Side-chain swaps in a minibinder against a Faecalitalea cylindroides protein

The target, a core-binding (CB) domain-containing protein from Faecalitalea cylindroides, or possibly one domain of it: MAIYSRMHNGKKQWQYRTYYKAIDGSRKQKNSKWFDTKKEAVLEESVFIQRKKDEPYCNLTFKEVCDLWMEQNYRRLKPTTCYTKKVYINMLSPFHDIKIENIKSVDVDTFFESKKSKS

The starting design, a 90-residue minibinder: MKFIKRILRLRIRQLARFFPKEMRKYFRDFEKALETSKSPREAIRKILKILKKARKELKKIKDAKKELKELQATVLFMIILLILFGDDDD

The two are predicted to dock like this:
Amino acid sequence: MAIYSRMHNGKKQWQYRTYYKAIDGSRKQKNSKWFDTKKEAVLEESVFIQRKKDEPYCNLTFKEVCDLWMEQNYRRLKPTTCYTKKVYINMLSPFHDIKIENIKSVDVDTFFESKKSKS
Amino acid sequence: MKFIKRILRLRIRQLARFFPKEMRKYFRDFEKALETSKSPREAIRKILKILKKARKELKKIKDAKKELKELQATVLFMIILLILFGDDDD
């Protein structure tokens, strides 16, 4: 991470240059536009880095996220706990095929309506 | 909670962009609550407190019914995930 400055038309400007990990695992560099304040450049870098760190998950469906979680955690869990979590994941089936980023209020409403009719 | 927090941060950041600027501090508060909490119960408690304040503020904004509904749905989704998965990652 690095913040650079320049003079442009008598006005000091700032740019961030940062490395990030792309979805394919490769290391890439981002050079931002020039901002009018250092504070803005630092903030925009933070926004960019967080988004890049979170990006691998934005294309995953809810079911894919659940499967990754189970794979990462099953060693720490008793067999009965693993079964219970599987039951919970199955109860959340209305979300299974929806990408995490795209879950909307209508999807949550649909989930609760499906539970009211069963009880 | 590290795995679940990442997913919830993504959801929070996407929604914050579509809310009035007066509401952006509440989305930052949600992120802070996730980052500072060490248990699902603590995170849920903080999130519900922030929701209460955010709902009051959002109701003062004209034509914000869709935003209110999306805010409440997002919080509910966060709570569901924290209950089901919050104890077991890091």

The site was largely helical, with hydrophobic target residues such as F62, V65, I100 and F112 alongside polar ones such as D54, E101 and S105. The binder met it with helices 1 and 4 and the tail after helix 4. Every structure and binding effect described here was predicted by computation, and none was measured. Each mutant was made from the current lead, at first the starting design, and compared with it.

1. I7L/R9N changed helix 1, where I7 had packed against target V65 and I100 and R9 had formed a salt bridge with target D54. The mutant was expected to be a weaker binder and was dropped. It could not be placed reliably on the target. Asparagine cannot form a salt bridge, and leucine branches differently from isoleucine, so either swap could have been responsible.

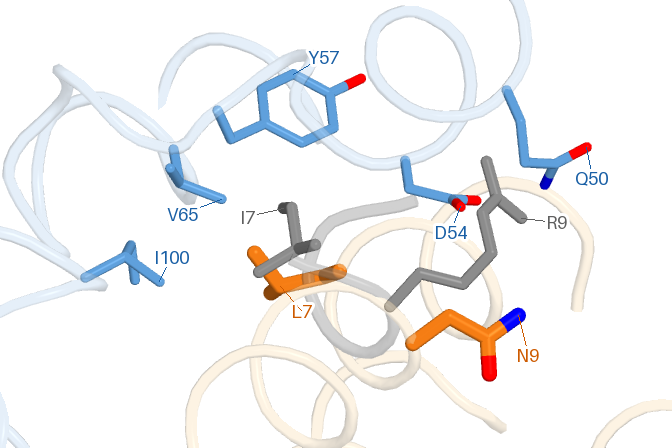
I7L/R9N with target Q50, D54, Y57, V65 and I100, showing old side chains in gray, new ones in orange and target residues in blue. Throughout, dashed lines are the polar contacts of just the one model drawn; the text goes by what most predictions agree on, which may be fewer bonds.

2. I83Q replaced a helix 4 residue that had no consistent contact with the target. It was predicted to boost binding and became the current lead. The glutamine made no lasting contact either, so the contacts did not explain the gain.

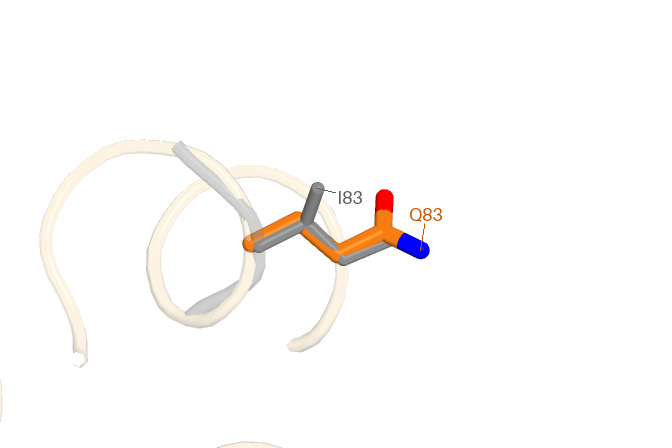
I83Q, with no target residue near enough to draw.

3. R9K/L84M/F85H touched both helices. R9 had met target Q50 and D54, L84 had lain against target Y88 and L92, and F85 against those residues and target I89. The result was a large predicted loss, with no dependable model of the complex. Lysine kept the charge and methionine stayed nonpolar, but their altered shapes, or the histidine, may have spoiled the fit.

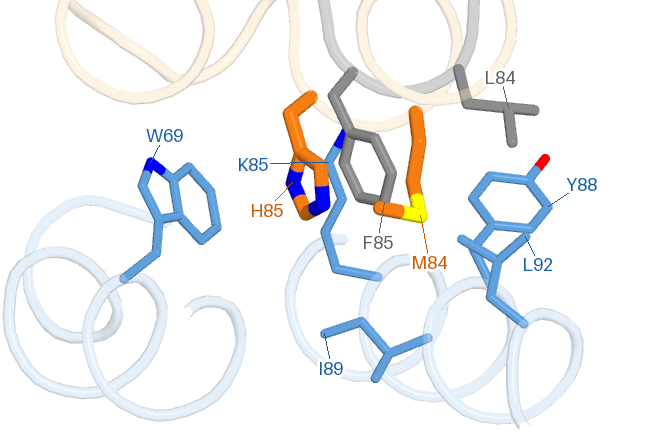
L84M and F85H with target W69, K85, Y88, I89 and L92.

4. R13L/F85Y removed an arginine that had rested against the like-charged target R51 and added a hydroxyl to the ring beside target Y88, I89 and L92. The pair was expected to hurt badly, and its placement was uncertain. Any relief of charge repulsion was apparently outweighed, perhaps because the larger ring fitted poorly.

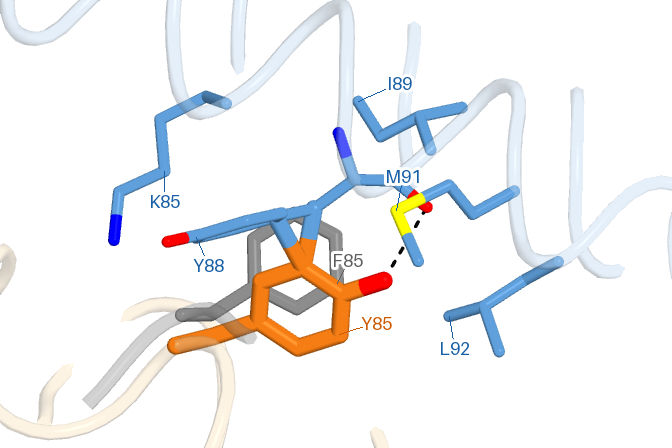
F85Y with target K85, Y88, I89, M91 and L92.

5. R6Q/R9N/E70Q neutralized three charges. Both arginines had paired with target D54, R6 had also hydrogen-bonded to and packed on target Y57, and E70 had hydrogen-bonded to target S105. The mutant was predicted to diminish binding sharply. No trustworthy pose emerged, plausibly because amides could not replace the salt bridges to target D54.

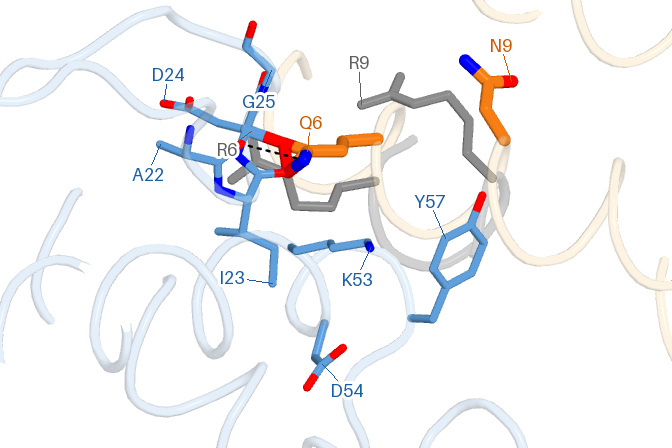
R6Q and R9N with target residues including K53, D54 and Y57.

6. L81K/D90S altered L81, which had packed on target F62, and the terminal D90, which had only grazed target R76. It was predicted to be highly damaging, and the binder found no convincing position. Burying a lysine's charge against a phenylalanine seemed the likelier cause, although the swaps were not separated.

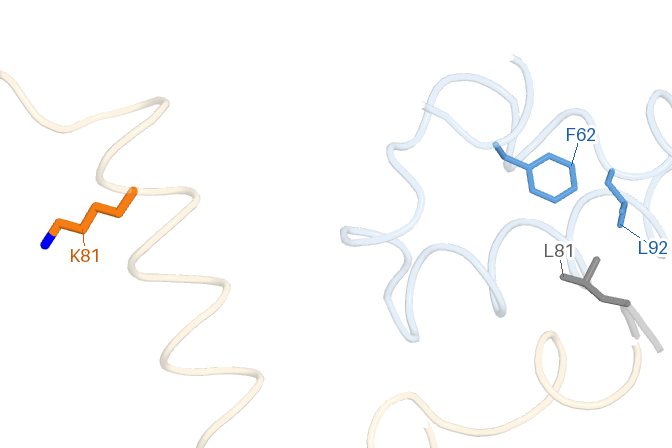
L81K with target F62 and L92.

7. I7P replaced the isoleucine lying against target V65 and I100. This swap alone was expected to make a much weaker binder, with no reliable pose. Proline lacks the backbone NH that a helix needs, and probably distorted helix 1 where it met the target.

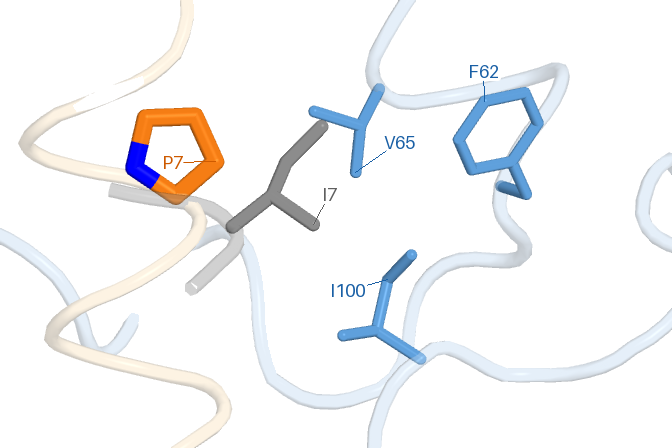
I7P with target F62, V65 and I100.

8. I80L/F85D changed helix 4, where I80 had packed on target F111 and F112, and F85 on target Y88, I89 and L92. The pair was predicted to be advantageous and was carried forward. The binder shifted: L80 lay against target L92, F95 and F111 and made a backbone hydrogen bond with target Y88, while D85 hydrogen-bonded to target W69. Binder I4 gained target W69, binder I7 gained target Y57, and binder Q83 hydrogen-bonded to target Y88. Some helix 1 contacts were lost, as was the closeness of binder R13 to target R51. The benefit probably came from this reseating, which could not be credited to either swap alone.

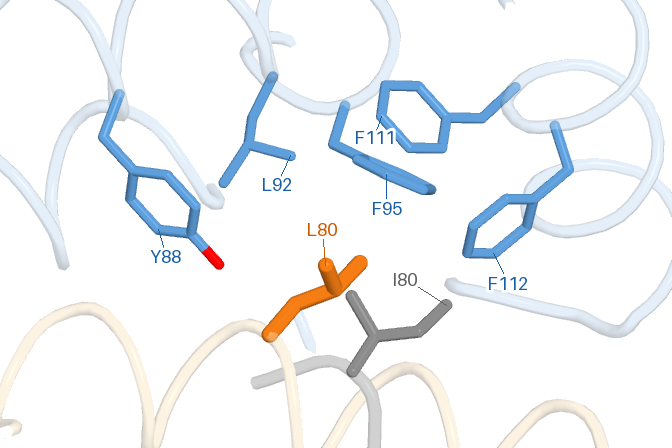
I80L with target Y88, L92, F95, F111 and F112.

9. I7V/L10A/L76R shrank two residues and charged a third. I7 had touched target Y57, V65 and I100, L10 had touched target D54, Y57 and C58, and L76 had touched target V108 and F112. The mutant was expected to be a stronger binder and became the current lead. V7 and binder R76 kept their predecessors' partners, while A10 retained only target D54. Binder R11 gained a hydrogen bond to the backbone of target I100, binder Q14 moved its packing from target E101 to C58, and binder E70 loosened its hold on target S105. Smaller side chains may have let helix 1 settle closer.

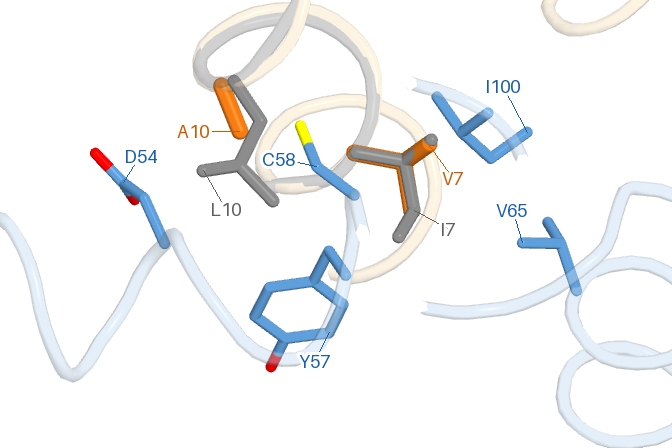
I7V and L10A with target D54, Y57, C58, V65 and I100.

10. L80R/G86A/D90P replaced the leucine nestled among target L92, F95, F111 and F112, a glycine that had brushed target K85, and an aspartate with no regular partner. It was expected to hurt considerably. R80 lost target F95 and F111, although A86 gained a backbone hydrogen bond with target K85. A charged group was probably ill suited to that aromatic pocket.

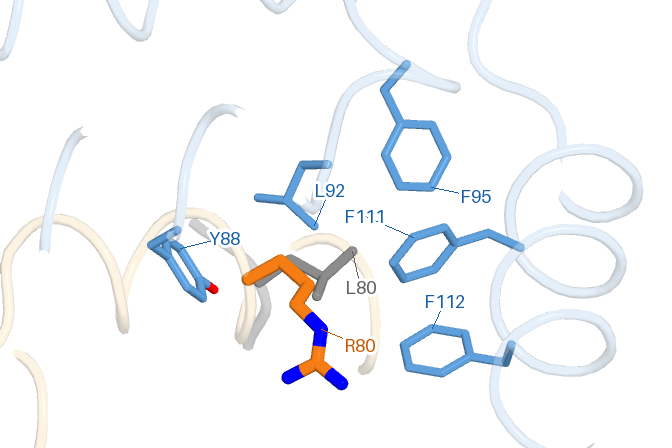
L80R with target Y88, L92, F95, F111 and F112.

11. K60G changed a helix 3 residue with no sustained target contact. It was predicted to be tolerated, leaving binding about the same, and was not kept. Glycine made no steady contact either, consistent with a position outside the interface.

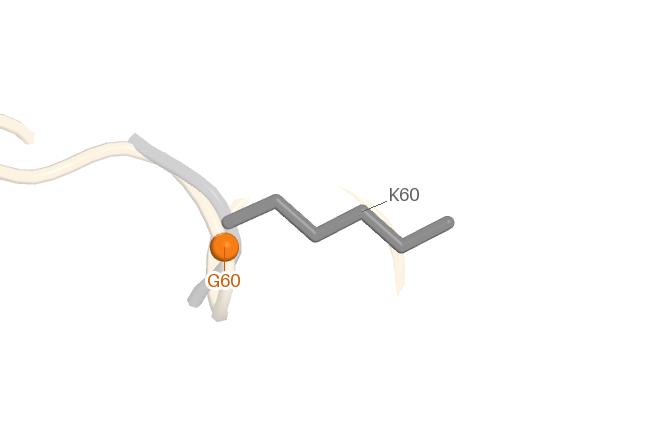
K60G, with no target residue within drawing distance.

12. R11T/R76D/D85S removed the arginine that had hydrogen-bonded to the backbone of target I100, E101 and I103, the arginine lying on target V108 and F112, and the aspartate bonded to target W69. A steep predicted loss followed, and the complex could not be modelled with confidence. Threonine was probably too short to reach that backbone, and the other swaps also gave up reach.

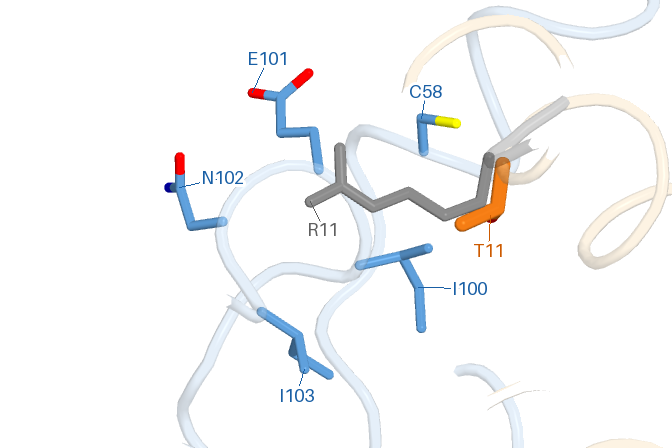
R11T with target C58, I100, E101, N102 and I103.

13. R9K/L84K put lysine in place of R9, the partner of target D54, and of L84, by then packed among target C66, W69, Y88 and I89. It was predicted to diminish binding greatly and yielded no credible pose. Charge in that hydrophobic pocket was a plausible cause, but R9K had also been in mutant 3 and could not be excluded.

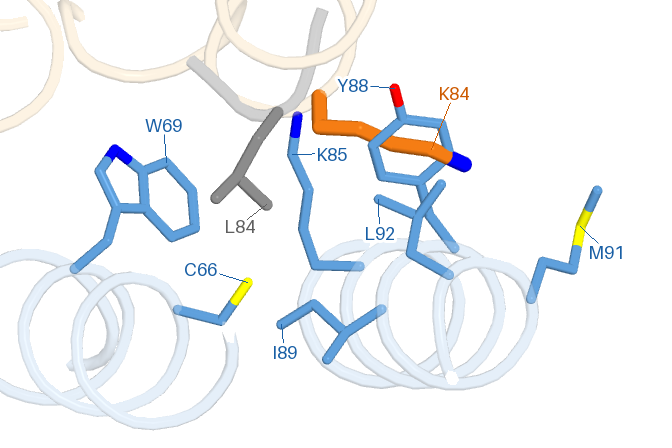
L84K with target residues including C66, W69, Y88 and I89.

14. A10S/L80M/Q83E altered A10, next to target D54, L80, in its aromatic pocket, and Q83, hydrogen-bonded to target Y88. The mutant was expected to be a weaker binder and was set aside. S10 hydrogen-bonded to the backbone of target D54. E83 packed on target Y88 and exchanged its hydrogen bond for a backbone one with target K85. M80 lost target L92 and F111, suggesting that unbranched methionine filled the pocket less well.

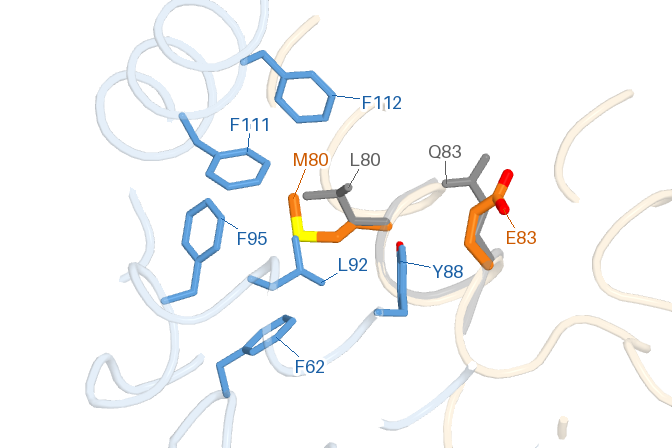
L80M and Q83E with target F62, Y88, L92, F95, F111 and F112.

15. R76L/Q83I/D85F restored three starting residues, replacing side chains that had met target V108 and F112, target Y88, and target W69, respectively. It was predicted to be severely damaging. The binder shifted, leaving L76 on target F112 alone, I83 skimming target K85, and F85 against target C66, W69 and I89. The hydrogen bonds to target Y88 and W69 from positions 83 and 85 disappeared, and added hydrophobic bulk apparently did not compensate.

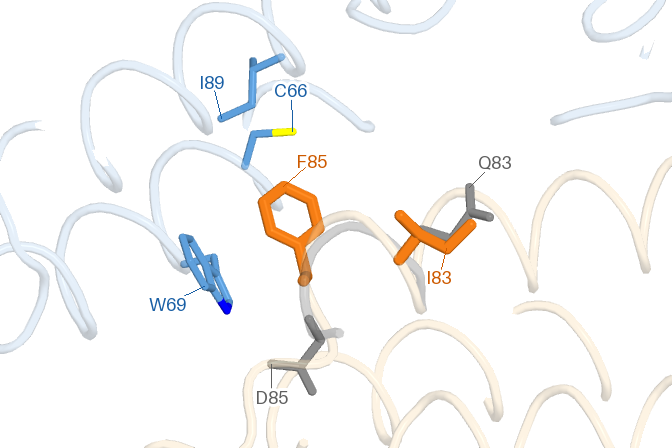
Q83I and D85F with target C66, W69 and I89.

16. E70D/Q72R/G86V shortened the acid hydrogen-bonded to target S105, replaced a glutamine with no stable contact, and enlarged the glycine near target K85. The combination was expected to help and was carried forward. D70 kept its hydrogen bond, R72 found no steady partner, and V86 made a backbone hydrogen bond with target K85. Binder D85 and D87 gained salt bridges to target R76, while binder Q83 lost its hydrogen bond to target Y88. Valine may have steadied the acidic tail, but the backbone bond alone was no explanation, since mutant 10 had it too.

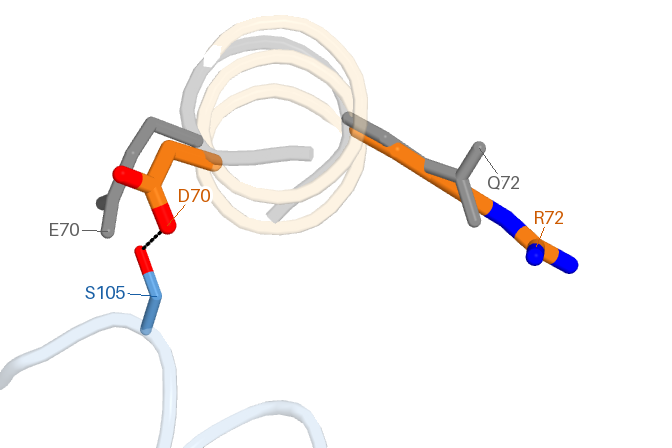
E70D and Q72R with target S105.

17. R6E/R76N/L80F replaced R6, which had packed on and hydrogen-bonded to target Y57, binder R76, which had rested on target F112, and the pocket-filling L80. The outcome was a heavy predicted loss, with the binder's position unresolved. Reversed charge near target D54, shorter reach toward target F112 and a crowded pocket were all possible causes.

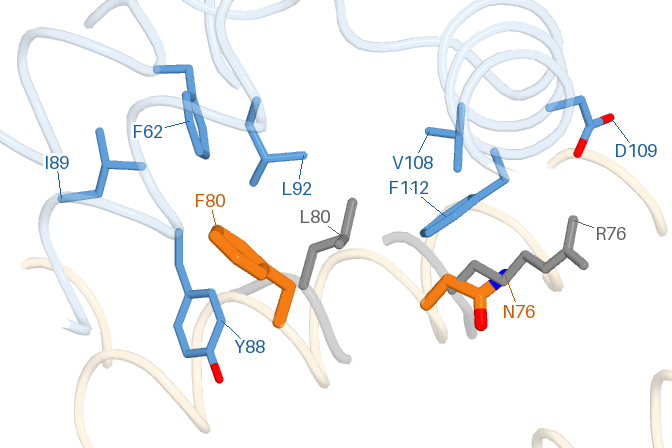
R76N and L80F with target residues including F62, Y88, L92, V108 and F112.

18. R6H changed only the arginine lying against and hydrogen-bonded to target Y57. It was expected to make a far weaker binder, and no reliable complex was obtained. Like the glutamine and glutamate tried earlier, histidine lacks arginine's reach and dependable positive charge, which this position seemed to need.

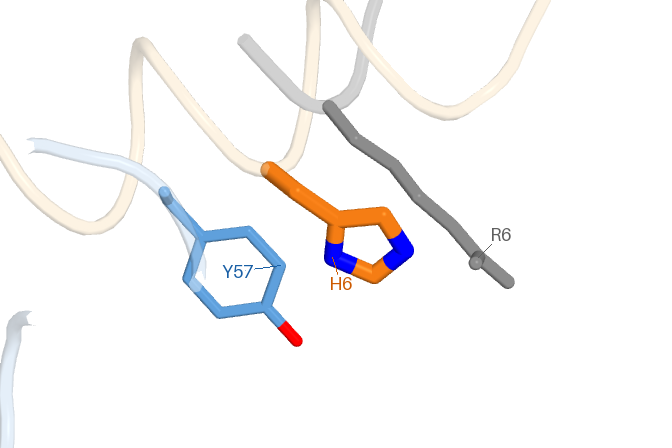
R6H with target Y57.

The best design overall was mutant 16, which carried I7V/L10A/E70D/Q72R/L76R/I80L/Q83 in place of I83, together with F85D/G86V. It was predicted to bind far better than the starting design, through a confidently modelled interface.

Its sequence: MKFIKRVLRARIRQLARFFPKEMRKYFRDFEKALETSKSPREAIRKILKILKKARKELKKIKDAKKELKDLRATVRFMILLLQLDVDDDD

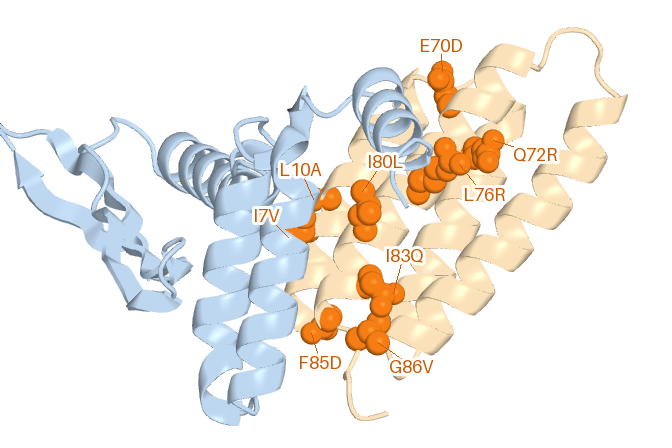
The final complex, with the target in pale blue, the binder in pale orange and side chains that differ from the start as orange spheres.

On helix 1, the predictions favored arginine at position 6 against target Y57 and at position 11 against the backbone of target I100, E101 and I103. They also favored F3 and I4 on target W69, and a compact, β-branched residue at position 7 against target V65 and I100. On helix 4, they favored a hydrophobic face: F77 and L81 on target F62, L80 among target L92, F95, F111 and F112, and L84 among target C66, W69, Y88 and I89. Around that face, the preferred design had a long side chain at 76 on target F112, an acid at 70 for target S105, glutamine at 83, and aspartates at 85, 87 and 89 for target W69, R76 and K78.

The clearest things to avoid, each tested alone, were proline at binder position 7 and histidine at position 6. The predictions also disfavored positive charge at 80, 81 or 84, replacing R9 or R11, and restoring hydrophobic bulk at 85, although those changes were only seen alongside other swaps.